# Editing a nanobody against a DUF3990 protein

The target was a bacterial DUF3990 domain-containing protein.

Target sequence: MYSNLPNFVLGFHGCDKAVAERILLHEDKMRSSDNDYDWLGPGIYFWENNPQRAIDYAQMLRDYPNRSRKPIIEPASLGAIIDLGHCLNLLEQSSLDVLRRGYEILKIKLNNLNTPMPENKYGFGNESKDLLRRYLDCAVIQAVHEYNKETGQKPYDSVRGVFFEGRDLYPGAGFKEKNHIQICVINPNCIKGYFKPTEPIEGFDIP

Starting nanobody, numbered sequentially: QVQLQESGGGLVQPGGSLRLSCAASGTNVGFNKMGWYRQAPGKERELVASISLLGTTKYAESVEGRFTISRDNVKNTLYLQMNSLKPEDTAMYYCRDEKRGSWGQGTQVTVSS

Folding the sequences together gives this model.
Amino acid sequence: MYSNLPNFVLGFHGCDKAVAERILLHEDKMRSSDNDYDWLGPGIYFWENNPQRAIDYAQMLRDYPNRSRKPIIEPASLGAIIDLGHCLNLLEQSSLDVLRRGYEILKIKLNNLNTPMPENKYGFGNESKDLLRRYLDCAVIQAVHEYNKETGQKPYDSVRGVFFEGRDLYPGAGFKEKNHIQICVINPNCIKGYFKPTEPIEGFDIP
Amino acid sequence: QVQLQESGGGLVQPGGSLRLSCAASGTNVGFNKMGWYRQAPGKERELVASISLLGTTKYAESVEGRFTISRDNVKNTLYLQMNSLKPEDTAMYYCRDEKRGSWGQGTQVTVSS
């Protein structure tokens, strides 16, 4: 972990242990996600500061292998040191304004092509109200990237957002059970290094 | 799993027209960058036409004004309208999902008198 580098964040990726080990040895690389429902668009996805969520996701993929390109035999969490660079950070109003304008551009263009807007859909699972399949949001993010490219504006290196997931934390809560921050890395040079998360040392608090 | 199936190729006289179709599954033709490529014998595949998410089209210089790329999101199908065909257009034509780099099997176009 780099102290005194305030631009860096820690990202965590859930995968098979063998895959994580090959990446740590520079014998393999992280792959981009390219689904039409990836809510922050195409790129390399991480949970910010949340290794347990990453390992929980890898365990889910092991248990439901039809959702995974490759089998997961032993779930693991791989750490990454990420410089966000030029970030479309959806926690900032200026980035939300960019996203809103991207929506308006997409709407106009698809209307001119007599093509309906994509729709976000509720996710897999038994009655979850989570919008896990974000076809609309994915298309809007990609429209932002395409507009920047066509107008010669600086491309984003990453996208960062808060995903509201799960039931109300308590009756009437505005907080959800599984809220988390995800990072989508577009420019692979944002990733400055990989690491194996360590186990907590007994007798010390976790900061 | 993206699957792309081209059709509509065949033999045509110079000056004639063909419309190629690419039926897709596992990708949304209307919401992803799509392209048509061609490969003549002994040559590398070359881009013929592309259409972006926002509808921006790009054409190879050799086909501009004669070919038109389009799509139908209801049928999830990409099209290439080829007019004023020339013998130089003879090639195997391929549909591509540019986001994923997935290719179809190809359809042969032959322009010969």

All structures and binding effects were computed rather than measured, and may be mistaken.

## The acidic loop and CDR1

The first design combined N32V in CDR1, S52N in CDR2 and K99Y in CDR3. Binder N32 had hydrogen-bonded to target D36, and S52 to target E146, while K99 formed a salt bridge with D36. Think of these edits as a predicted downgrade to binding. No reliable pose emerged, perhaps because valine and tyrosine gave up polar bonds to D36. The starting nanobody remained the reference, the best design so far.

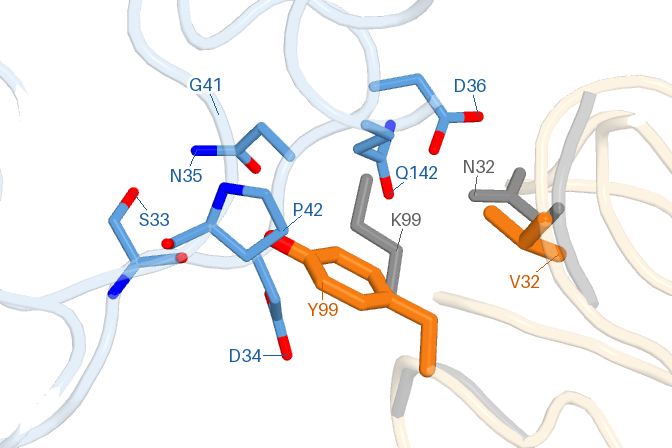
K99Y and N32V laid onto the earlier pose near target D34 and D36, with old side chains gray, new ones orange and target residues blue. Dashes in these pictures mark polar contacts in a single prediction; only those that persist from model to model count as bonds in the text.

G30I replaced a CDR1 glycine that only grazed target L110. Predicted affinity improved, and this design became the reference. The isoleucine rested against target T115, probably burying surface that glycine could not reach.

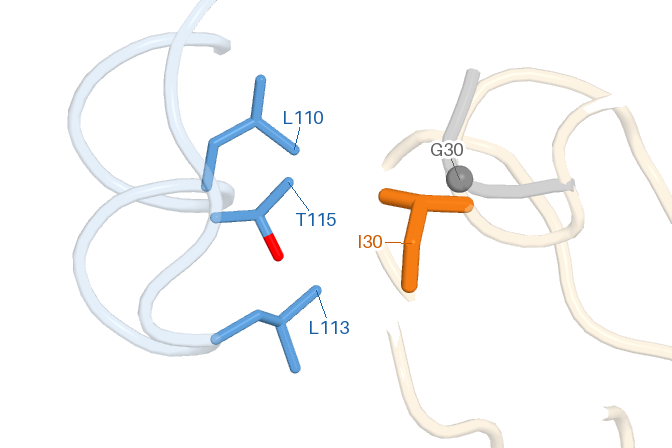
G30I beside target L110, L113 and T115.

Next came F31Q, G55L and R100K, one in each CDR. Binder F31 had lain against target L110, T115 and P118, G55 had no regular partner, and R100 held the target's D34 backbone and D36 carboxylate. Here the edits sharply lowered predicted binding. The pose was uncertain, though polar glutamine plausibly suited that largely nonpolar patch poorly.

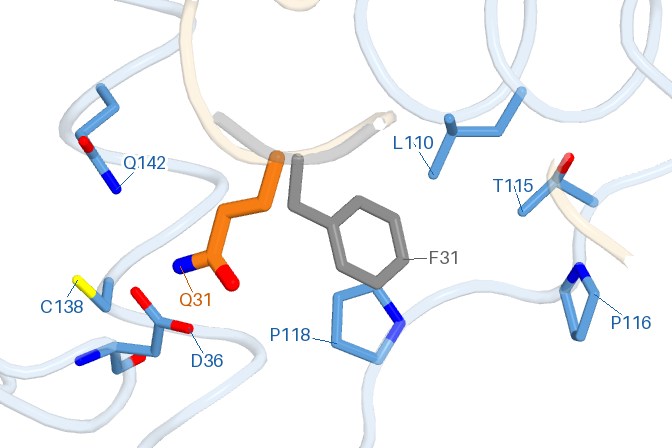
F31Q laid onto the earlier pose near target L110, T115 and P118.

N28I changed a CDR1 residue with no lasting target contact. Its predicted effect on binding, judged against the reference, was a large reduction. The nanobody could not be placed reliably, and the contacts did not explain why.

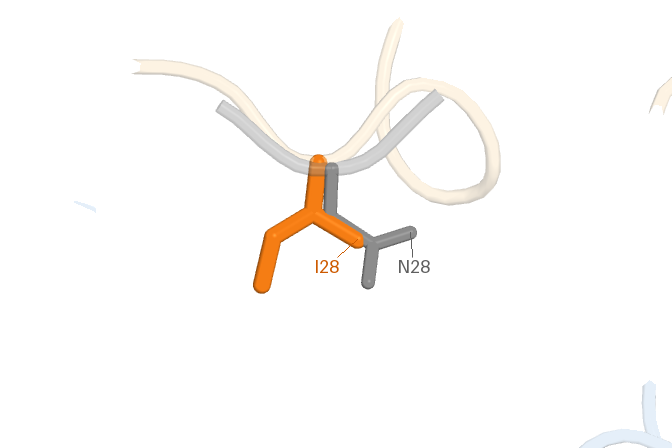
N28I, with no target residue close enough to draw.

## CDR2 and the target helices

F31L, L53N and L54I altered three nonpolar contacts. Binder F31 had touched the patch around target P118, while L53 and L54 lay against the helices carrying target L106 and A143, both with backbone hydrogen bonds to E146. The set amounted to a major downgrade in computed binding. No dependable pose remained. Asparagine may have been too polar for the site, but the edits were not separated.

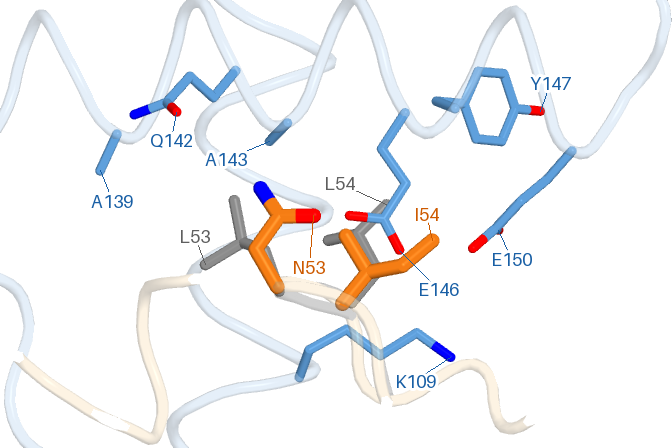
L54I and L53N laid onto the earlier pose near target A143, E146 and Y147.

L54P replaced only the leucine that had touched target I105, L106, K109, A143, E146 and Y147. Expected affinity worsened greatly, leaving the pose unresolved. Proline is shorter, constrains the backbone and lacks an amide hydrogen, so both packing and the bond to E146 could have suffered.

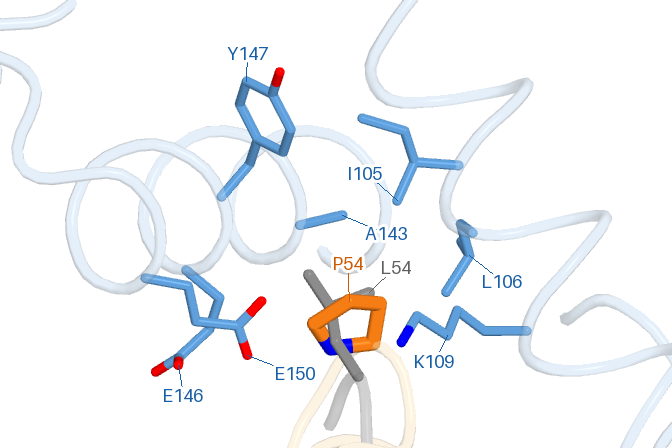
L54P among target I105, L106, E146 and Y147.

## CDR3 and the rim around target E146

R100I removed the CDR3 arginine that had engaged target D34 and D36. Here modelled binding fell steeply. No clear pose was found, probably because isoleucine offered the acidic loop neither charge nor side-chain hydrogen bonds.

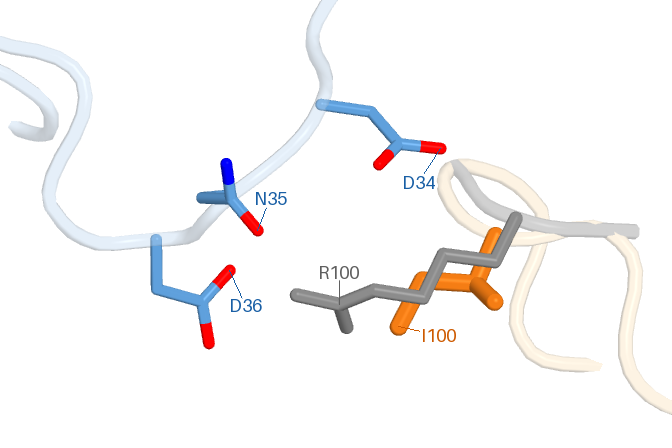
R100I laid onto the earlier pose beside target D34, N35 and D36.

Another design joined T27I in CDR1 with S52T and G55T in CDR2. Of the old residues, only S52 had a steady contact, its hydrogen bond to target E146. The predicted effect on binding was an improvement, and all three edits entered the reference. Binder I27 brushed target D36, T52 leaned on target E146, and T55 reached target K109 and L113. Binder L53 also gained packing with E146, while L54 lost K109. Broader coverage of the helices was a plausible cause.

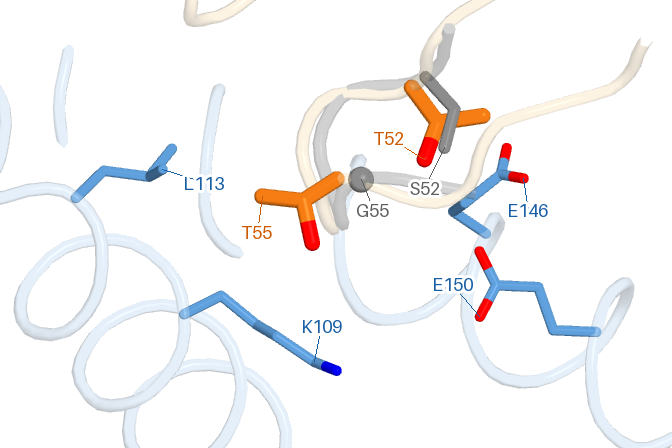
S52T and G55T beside target K109, L113 and E146.

R100Y put an aromatic ring in place of the arginine, which now formed salt bridges with both target D34 and D36. Think of it as a severe downgrade to predicted binding. The pose was doubtful. Tyrosine can donate a hydrogen bond, but apparently could not stand in for the charged guanidinium group.

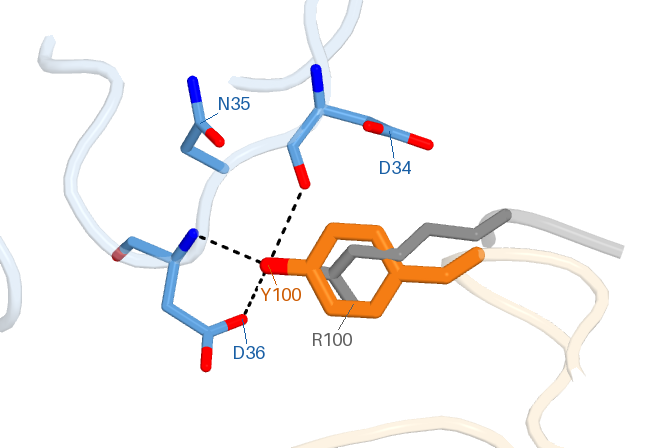
R100Y beside target D34, N35 and D36.

T52V, L53F and R100M followed. Binder T52 had touched target E146, L53 the helix from target A139 to E146, and R100 the two aspartates. Computed affinity worsened markedly, with no trustworthy pose. The lost charge may have sufficed, as the single edits at 100 suggested, although phenylalanine could also have crowded the helix.

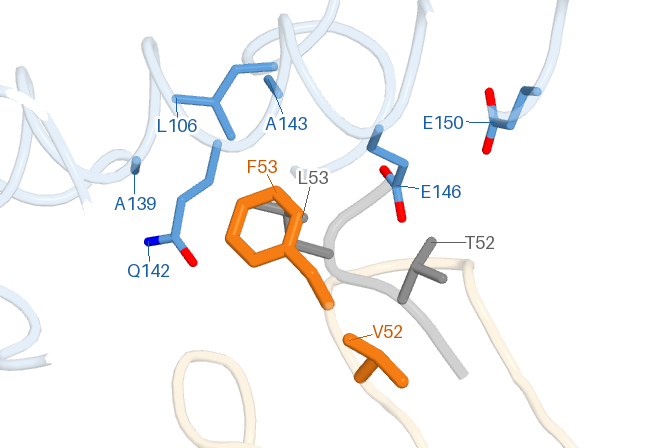
L53F and T52V near target A139, Q142, A143 and E146.

## The surface between target D36 and P118

F31G, N32S and K99I shortened three side chains. Binder F31 had contacted target L110 and P118, while N32 and K99 both bonded to target D36. Here the edits greatly lowered expected binding. No settled pose resulted, possibly because nonpolar packing and charge pairing were removed together.

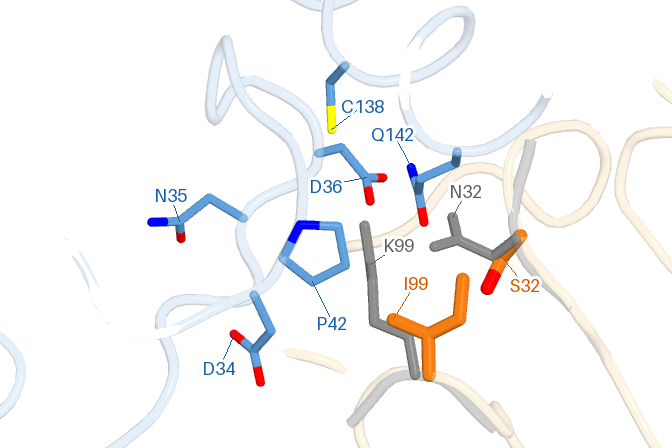
K99I and N32S laid onto the earlier pose near target D34, D36 and P42.

N28I was then combined with F31M and, in CDR2, T56I. Binder N28 had skimmed target D36, F31 had touched target L110 and P118, and T56 had hydrogen-bonded to target E150. Judged against the reference, the effect on predicted binding was a large improvement, and the edits were carried forward.

Binder I28 lay against target D36 and Y135, with a backbone hydrogen bond to D36. M31 reached target D36, P118, Y135, C138 and A139, and I56 kept packing against E150 without the hydrogen bond. Binder T52 and the L54 backbone gained hydrogen bonds to target E146. Since N28I alone had fared badly in an earlier reference, its value apparently depended on its neighbours. Flexible methionine may have let CDR1 settle closer.

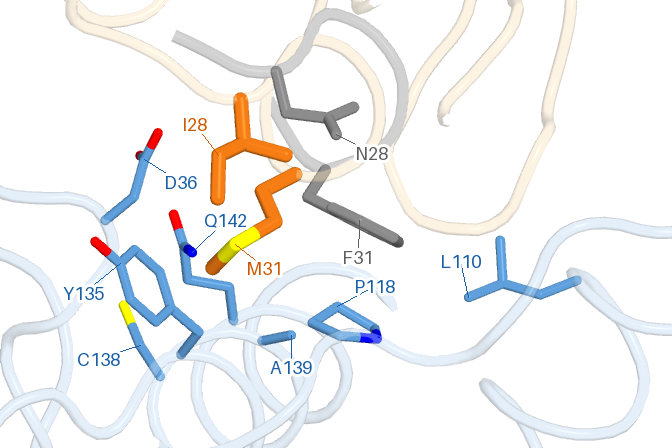
F31M and N28I near target D36, P118, Y135 and C138.

The next design paired two reversions, I27T and T52S, with M31L. Binder I27 had grazed target D36, T52 had bonded to target E146, and M31 had spanned the surface around target C138. The combination was a steep downgrade in modelled binding. T27 still grazed D36 and S52 kept the hydrogen bond, but L31 retained only target P118, and binder T55 lost target K109. Branched leucine probably lacked methionine's reach, although the reversions may have contributed.

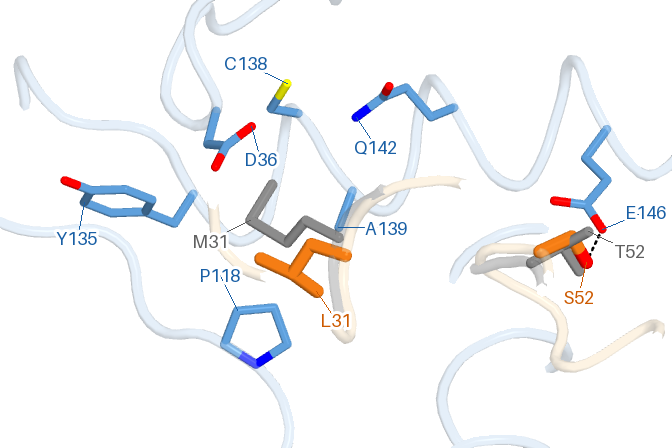
M31L and T52S near target P118, Y135, C138 and E146.

## The edges of the interface

I27V, I56G and R100S trimmed residues that had, respectively, brushed target D36, rested on target E150 and paired with the acidic loop. Predicted affinity worsened substantially, and the pose became indeterminate. Losing arginine was again a likely cause.

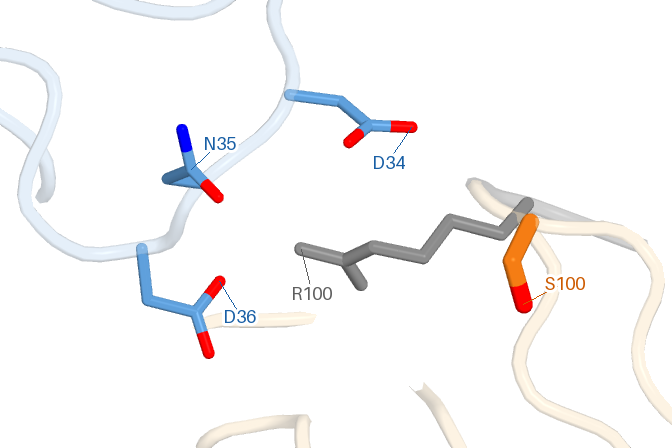
R100S laid onto the earlier pose beside target D34, N35 and D36.

I27R, I30T and L53V came next. Binder I27 had lightly touched target D36, I30 had met target T115, and L53 had nestled among target L106, A139, Q142 and A143. Here computed binding dropped sharply. Without a credible pose, reduced packing by the smaller residues at 30 and 53 was only a possibility.

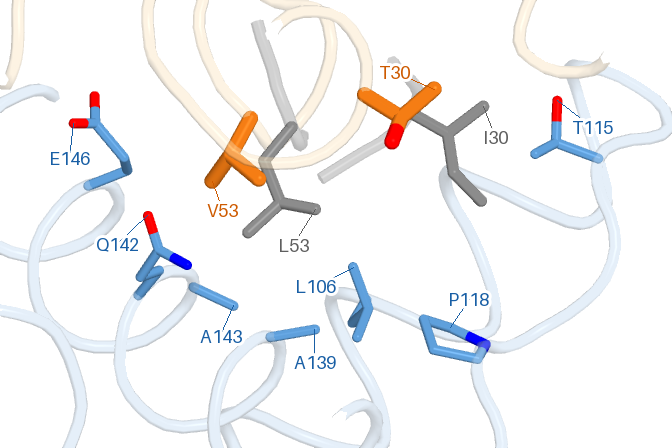
L53V and I30T near target L106, T115 and A143.

I28M, I30A and T55I changed residues that had touched target D36 and Y135, target T115, and target K109 and L113, respectively. Their predicted effect on binding, against the reference, was a large reduction. Binder M28 and I55 kept those partners, whereas A30 had no stable contact. This pointed to alanine's short reach without isolating it.

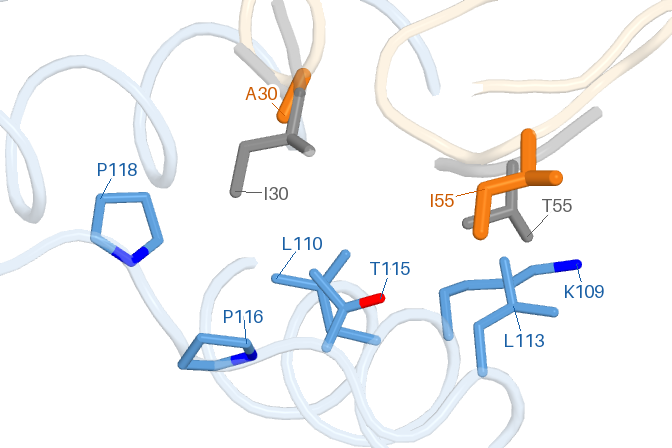
T55I and I30A near target K109, L113 and T115.

## The whole interface

The best design carried T27I, N28I, G30I, F31M, S52T, G55T and T56I. It was predicted to bind far better than the start, with a confidently modelled interface.

Final sequence: QVQLQESGGGLVQPGGSLRLSCAASGIIVIMNKMGWYRQAPGKERELVASITLLTITKYAESVEGRFTISRDNVKNTLYLQMNSLKPEDTAMYYCRDEKRGSWGQGTQVTVSS

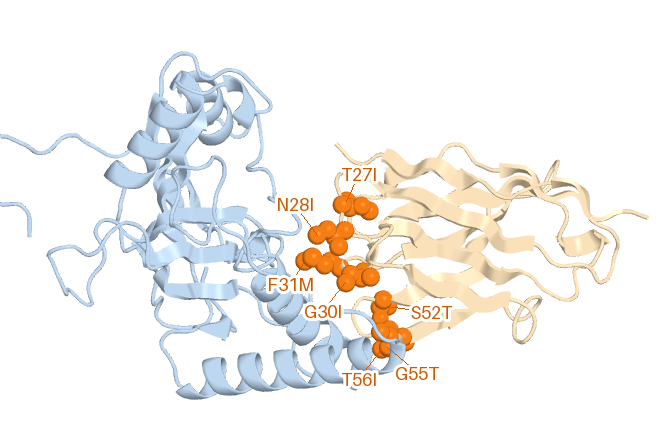
The final complex, with the target pale blue, the binder pale orange and side chains that differ from the start as orange spheres.

The predictions favored a binder that met the target's acidic loop with positive charge and hydrogen bonds, through R100, K99 and N32. Along the target helices they favored leucines at binder positions 53 and 54, flanked by threonines at 52 and 55 and isoleucine at 56. In CDR1 they favored nonpolar reach: isoleucine at 30, and methionine at 31 together with isoleucine at 28. Only G30I was shown to help on its own.

The clearest things to avoid, according to the predictions, were uncharged replacements for binder R100, proline at 54, and N28I without its accompanying edits. Combined edits also argued, less directly, against removing the charge at 99, shrinking the side chain at 30, or putting small or polar residues at 31 and 53.